# A nanobody against an anti-sigma factor antagonist

An isoleucine on one of the target's helices sits among a glutamine, a valine and a serine, a greasy side chain with hydrogen-bonding neighbours. The target is an anti-sigma factor antagonist from an unclassified Verrucomicrobiota bacterium, possibly just one domain of it. Every structure and binding effect here is computed, not measured.

Target: MRGGRKSLIFLIFSEACAKLAQIFYKPRQPNMEITEEKSNDVSIIALNGRLNVTTTADLEKAFNKLFDENCTKILVDCRDLEYISSAGLRVLLAAAKQFKKISGEIALSGLSQNVKQVFEISGFTTIFPIYTTRDEAIKSF

Starting nanobody: QVQLVESGGALVQPGGSLRLSCAASGFTSPIDQVRWYRQAPGKEREWVAGMSLDFGYTSYEDSVKGRFTISRDDARNTVYLQMNSLKPEDTAVYYCNVLGDDDYWGQGTQVTVSS

Modelled complex:
């Protein structure tokens, strides 16, 4: 049985299809979605996608908001984090220094093996407590 | 176009030394890390050594620690792996790997340590 009107087939038949095909064939551009959650007194920043020079500003804003609110227990949940650049690592380091000023702490959870290796090669596993799951990290505060 | 070219693989006796090179070209985005991997016959590819370019950290797999040294020459855009006190267990194809906006691999260079 054939799907007669799949979205890919539809895209081939229109002027918008040429534009979308151009988008689909471009090198993958990193994107990032940040969600903020709270569990008890732990503030959670969940990262989805790629943390690079084009997306670090949003993470900086999230940290600054939590700092201004005097949040002292910060969990960065990396379960859906696909990639982190040196720029992303520098934002995490700067945030750790920032929150230390108010006796706050930052923990990480859910690093994929690839992202965890980036942390290891960069020497970041000695700077942050890293947990396998969000729940383990929340309990550590 | 991104290219990674490894060189320096050879046949050596146990206890010998080799220096592998990885020449990088065609990068238009920042490079975050450079790494060496190896794959022995019948085994999976394994990480050997890595360097974080911005942070200056280096790290090594336990079995090569103290024997292998990763380094770079920024002027030549080249990464090196100095391998000392080579053992038959180090026999493998060695791959250069560069992590940046994507994950790039060289073609590999054969190192054979034969007694």
């Amino acid at each position: 049985m054939r799907g007669g009107r799949k979205s890919l087939i539809f895209l081939i038949f229109s002027e918008a299809c040429a534009k979308l095909a151009q988008i689909f064939y471009k090198p993958r551009q990193p994107n990032m979605e940040i969600t903020e959650e709270k569990s008890n007194d732990v503030s959670i920043i969940a990262l989805n996608g790629r943390l690079n020079v084009t997306t670090t500003a949003d993470l900086e804003k999230a940290f600054n908001k939590l700092f201004d609110e005097n949040c002292t227990k910060i969990l960065v949940d990396c379960r859906d984090l696909e990639y982190i650049s040196s720029a992303g690592l520098r934002v995490l380091l700067a945030a750790a220094k920032q929150f230390k000023k108010i006796s706050g702490e930052i923990a990480l959870s859910g690093l994929s093996q690839n992202v965890k290796q980036v942390f290891e090669i960069s020497g970041f596993t000695t700077i942050f407590p890293i947990y396998t799951t969000r729940d383990e990290a929340i309990k550590s505060f | 176009q991104v290219q990674l070219v490894e060189s320096g693989g050879a046949l050596v006796q146990p206890g010998g030394s080799l220096r592998l090179s990885c020449a990088a070209s065609g990068f238009t985005s920042p490079i975050d890390q450079v790494r060496w991997y190896r794959q022995a016959p019948g085994k999976e590819r394994e990480w050997v050594a890595g360097m974080s370019l911005d942070f200056g950290y280096t790290s090594y797999e336990d079995s090569v620690k103290g024997r292998f040294t990763i380094s770079r020459d920024d002027a030549r855009n080249t990464v090196y792996l100095q391998m000392n006190s080579l053992k038959p267990e180090d026999t493998a194809v060695y791959y250069c790997n560069v992590l940046g906006d994507d994950d790039y691999w060289g073609q590999g260079t054969q190192v054979t340590v034969s007694s």

Numbering runs sequentially along each chain, with no antibody scheme. Mutations are always in the binder, and the starting design is the initial running best.

## CDR1 and its neighbours

Design 1 carries D32I. D32 in CDR1 hydrogen-bonds to the target's Y83 and S86 and rests against its S85. Is this variant worse at binding than the running best?

Prediction: Yes, far worse. No reliable pose emerges. Isoleucine's side chain cannot hydrogen-bond, so it probably suits this hydroxyl-rich patch poorly.

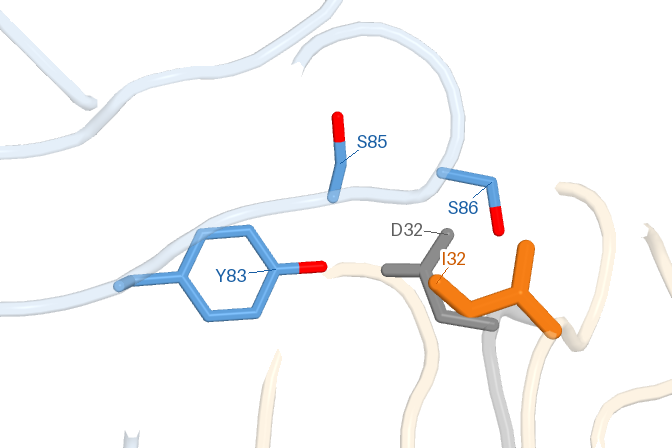
D32I, overlaid on the earlier pose near target Y83, S85 and S86, with the old side chain gray, the new orange and target residues blue. In every panel, a dashed line is a polar contact in that particular model; the text counts only contacts that most of the models share.

Design 2 combines R35K, Y57N and D101L. R35 in CDR1 touches target I121, Y57 in CDR2 covers target I121, S122 and G123, and the backbone of D101 in CDR3 hydrogen-bonds to target R50. Would you expect these mutations to loosen the binder's hold?

Prediction: Yes, it loosens. K35 adds a hydrogen bond to target Q117, and N57 bonds to the I121 backbone but leaves G123. L101 keeps the backbone bond. Losing an acid beside R50 may hurt, but no mutation is isolated.

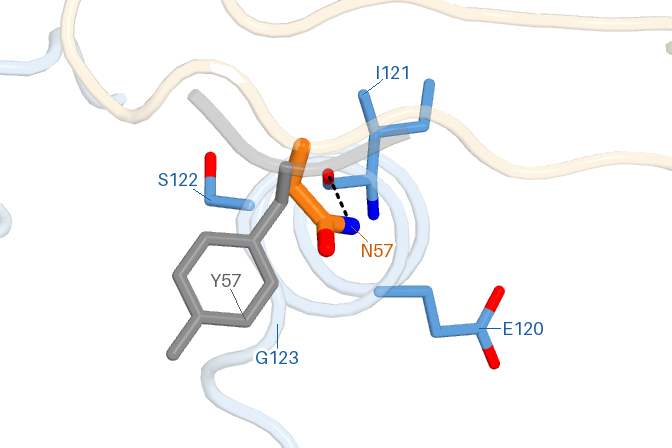
Y57N near target E120, I121, S122 and G123.

Design 3 pairs R35M with S59V. R35 leans on target I121, while S59 in CDR2 only grazes target E120 and I121. Is this a neutral change for binding?

Prediction: No, it is very detrimental. The binder cannot be placed with confidence. Both mutations remove polar groups, and either could be responsible.

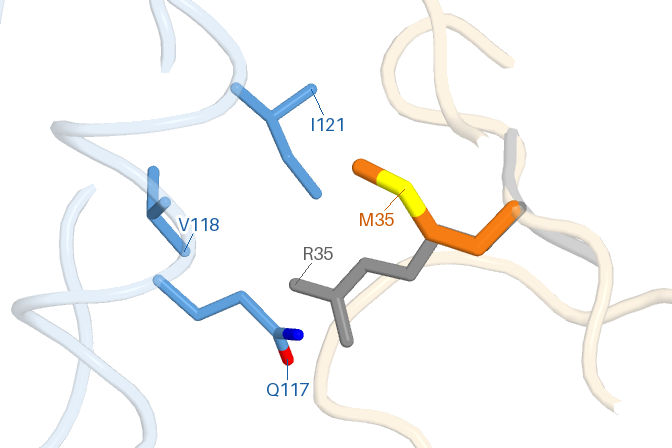
R35M, overlaid on the earlier pose near target Q117, V118 and I121.

## CDR3 and the CDR2 edge

Design 4 makes D101E, where D101 holds target R50 only through its backbone. True or false: the binder no longer binds as well as the running best.

Prediction: False; it binds better, and becomes the running best. E101 keeps that bond and adds a salt bridge with R50, a hydrogen bond to target N52 and a backbone bond to target Y83. One extra methylene apparently brings the carboxylate within reach of these loop residues.

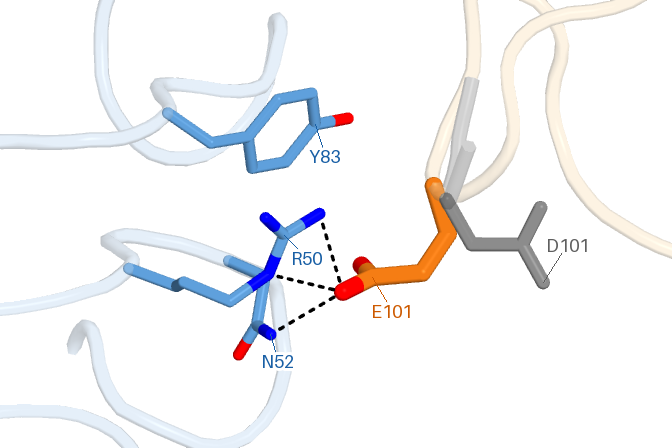
D101E near target R50, N52 and Y83.

Design 5 tries Y57Q. In the running best, Y57 lies against target S122 and G123. Would you call the result a stronger or weaker binder?

Prediction: Neither; it is comparable, and Y57 stays. Q57 touches only S122. Binder S52 gains contact with target I121, while E101 loses its backbone bond to target Y83. The aromatic ring seems dispensable.

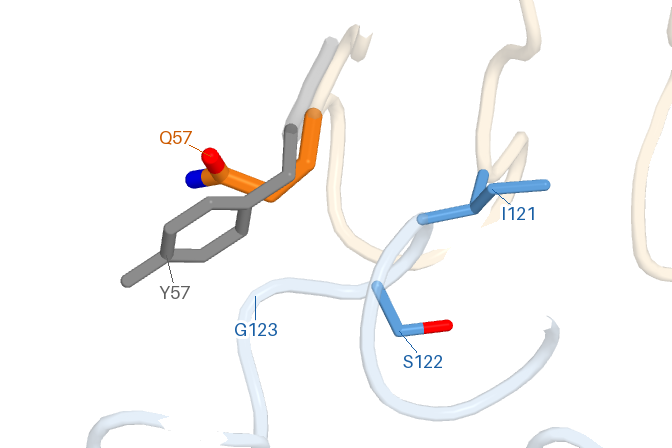
Y57Q near target I121, S122 and G123.

Design 6 carries E101T, replacing the glutamate that engages target R50, N52 and Y83. Is this variant worse at binding than the running best?

Prediction: Yes, much worse. T101 merely brushes R50 and Y83, although binder L99 gains contact with Y83. Short and uncharged, threonine presumably cannot replace glutamate's network.

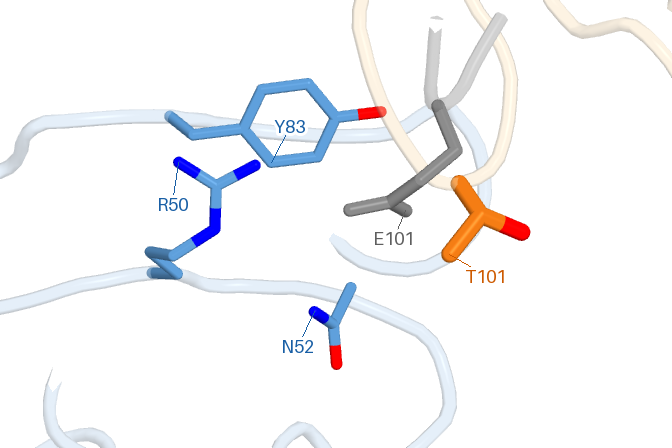
E101T near target R50, N52 and Y83.

## Against the target's helices

Design 7 combines S52L, F55W and E101D. In CDR2, S52 touches target S122, and F55 nestles among target S86, L89, R90 and F124. E101 forms the salt bridge with target R50. Would you expect the hold to loosen?

Prediction: Yes, greatly, leaving no dependable pose. E101D undoes an earlier gain, but aspartate allowed a pose before, so crowding by leucine, tryptophan or both is plausible.

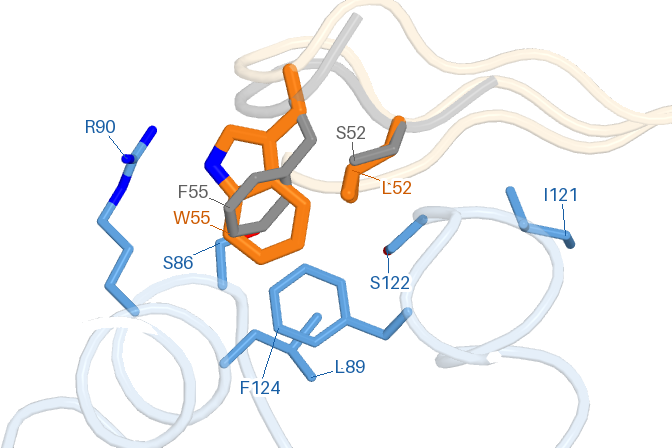
F55W and S52L, overlaid on the earlier pose near target S86, L89, R90, I121, S122 and F124.

Design 8 makes Q33D. Q33 in CDR1 lies against target V118 and I121 and hydrogen-bonds to the V118 backbone and to S122. Is this a neutral change?

Prediction: No, it is severely detrimental, and the binder's position becomes uncertain. Aspartate is shorter, charged and lacks glutamine's hydrogen-bond donor, a likely mismatch for this partly nonpolar spot.

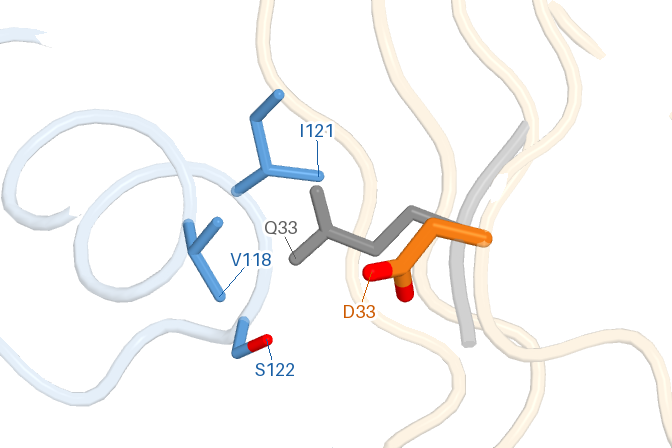
Q33D, overlaid on the earlier pose near target V118, I121 and S122.

Design 9 introduces R35W, where the arginine rests on target I121. True or false: the binder no longer binds as well as the running best.

Prediction: True, it binds far less well, with no trustworthy pose. Together with the methionine variant, this suggests that a hydrophobic neighbour need not call for a hydrophobic replacement. The single R35 contact does not explain so large a loss.

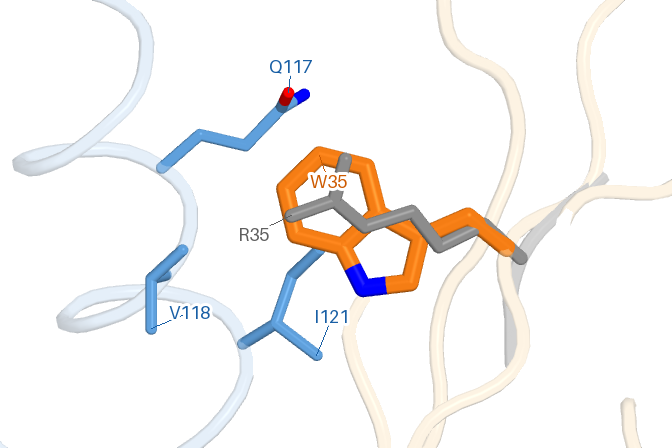
R35W, overlaid on the earlier pose near target Q117, V118 and I121.

Design 10 pairs D32E with S52A. D32 bonds to target Y83 and S86, and S52 touches target S122. Would you call the result stronger or weaker?

Prediction: Stronger, and both mutations are carried forward. E32 keeps the S86 bonds but not the Y83 bond, and A52 still touches S122. Binder F55 gains target S122, W47 loses target Q117, and E101 trades its backbone bond to Y83 for side-by-side contact. These shifts offer no clear explanation.

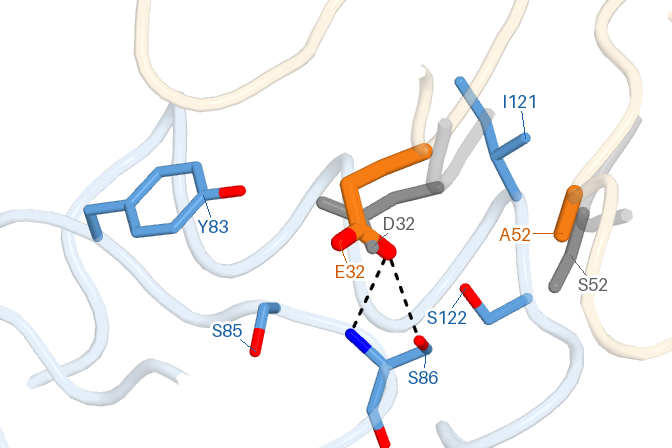
D32E and S52A near target Y83, S85, S86, I121 and S122.

## Across the three binding loops

Design 11 combines L53I, Y57S and G100S. L53 in CDR2 has no lasting target contact, Y57 covers target I121 to G123, and the backbone of G100 in CDR3 bonds to target Y83. Is this variant worse at binding than the running best?

Prediction: No, it is better, and becomes the running best. I53 stays clear of the target, S57 bonds to the I121 backbone, and S100 only skims Y83. Binder A52 now reaches I121, and E101 regains its backbone bond to Y83. CDR2 may sit more snugly, but the credit cannot be divided.

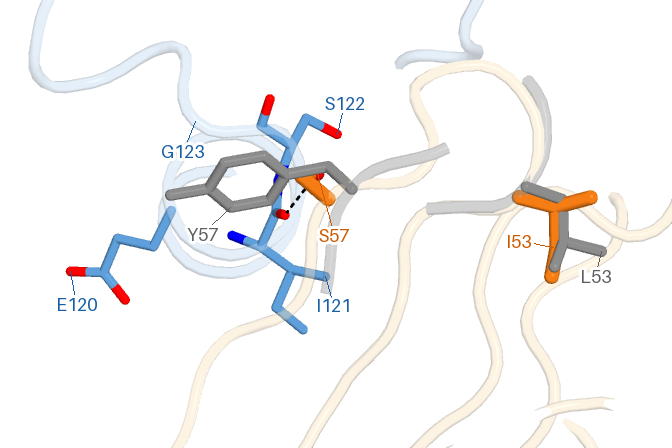
Y57S and L53I near target E120, I121, S122 and G123.

Design 12 pairs Q33T with S57Q. Q33 engages target V118, I121 and S122, and S57 bonds to the I121 backbone. Would you expect the hold to loosen?

Prediction: Yes, sharply. T33 keeps only contact with I121, and Q57 touches S122 without serine's bond, though binder R35 gains a bond to target Q117. Since Q57 was tolerated earlier, losing Q33's hydrogen bonds is the likelier cause, though it is not isolated.

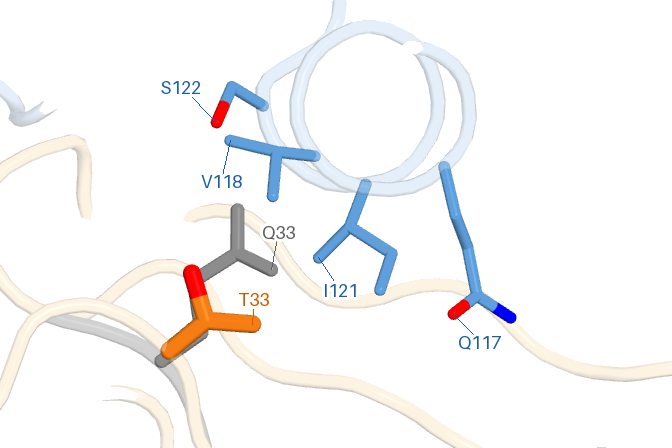
Q33T near target Q117, V118, I121 and S122.

Design 13 combines A52P, S57R and S100G. A52 sits against target I121 and S122, S57 bonds to the I121 backbone, and S100 grazes target Y83. Is this a neutral change?

Prediction: No, it is highly detrimental, and no convincing pose results. Glycine served at 100 before, so suspicion falls on proline distorting CDR2 or arginine fitting poorly.

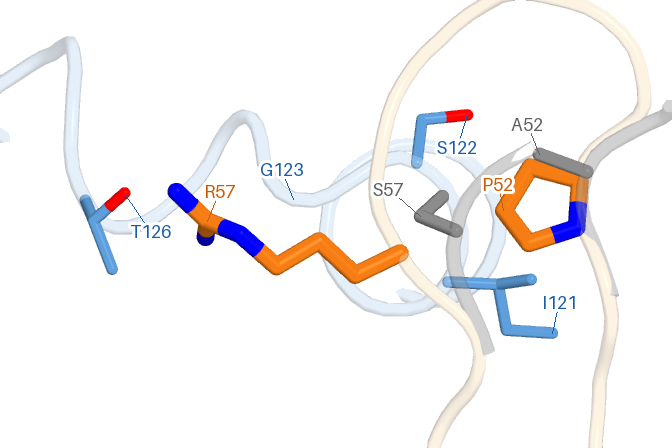
A52P and S57R, overlaid on the earlier pose near target I121, S122, G123 and T126.

Design 14 makes S100Y, where serine has only glancing contact with target Y83. True or false: the binder no longer binds as well as the running best.

Prediction: True, it binds less well. Y100 finds no stable partner, and E101 loses its backbone bond to Y83. The bulky ring may disturb the shape of CDR3.

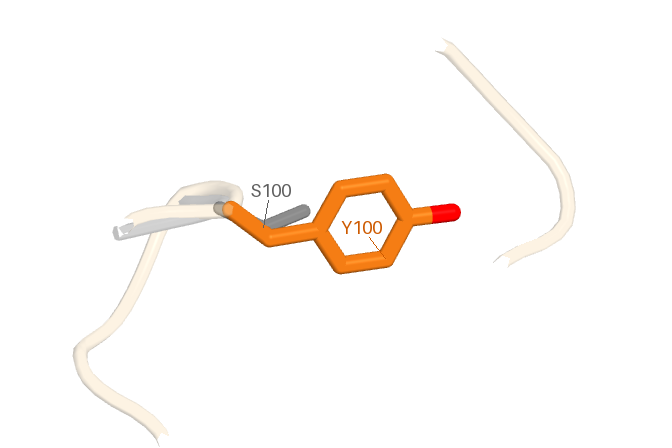
S100Y, with no target residue close enough to be drawn.

Design 15 pairs E32D with D103N. E32 touches target S85 and bonds to target S86, while D103 in CDR3 has no persistent target contact. Would you call the result stronger or weaker?

Prediction: Neither; it is comparable, so the running best stands. D32 recovers the bond to target Y83, N103 stays off the target, and binder F55 loses target S122. Either acid seems to serve at 32, which hints that S52A drove the gain in design 10.

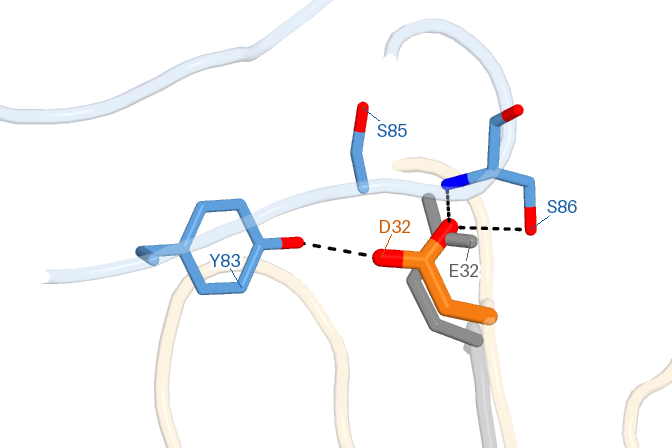
E32D near target Y83, S85 and S86.

## What this target wants

The overall best is design 11, carrying D32E, S52A, L53I, Y57S, G100S and D101E. It is predicted to bind far better than the starting design, with a confidently modelled interface.

Final nanobody: QVQLVESGGALVQPGGSLRLSCAASGFTSPIEQVRWYRQAPGKEREWVAGMAIDFGSTSYEDSVKGRFTISRDDARNTVYLQMNSLKPEDTAVYYCNVLSEDDYWGQGTQVTVSS

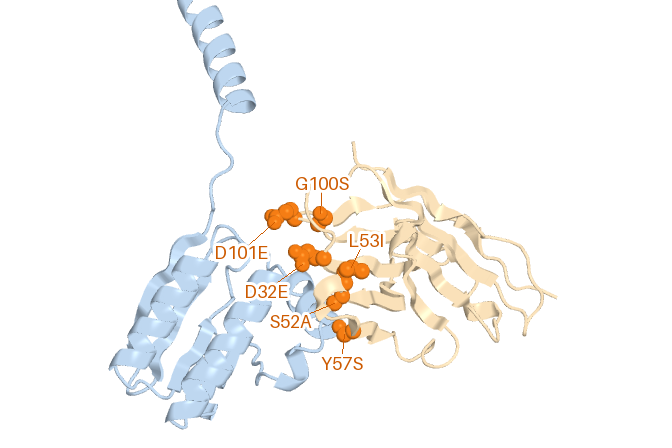
The whole final complex, with the target pale blue, the binder pale orange and side chains that differ from the start as orange spheres.

The predictions favor three polar anchors on the binder: either acid at 32 for target S86, glutamine at 33 for target V118 and S122, and glutamate at 101, long enough to reach target R50 and N52.

Around target I121, they favor keeping the binder's R35, with small residues such as alanine at 52 and serine at 57, although those two arrived alongside other mutations. Binder F55 lies against target L89 and F124, D54 pairs with target R90, and framework Y37 and W47 meet target Q117. None of these four is tested alone.

The predictions argue against a hydrophobic residue at binder position 32, shorter side chains at 33 or 101, and bulky aromatics at 35 or 100. Less certainly, they also disfavor added bulk or proline at 52 and tryptophan at 55.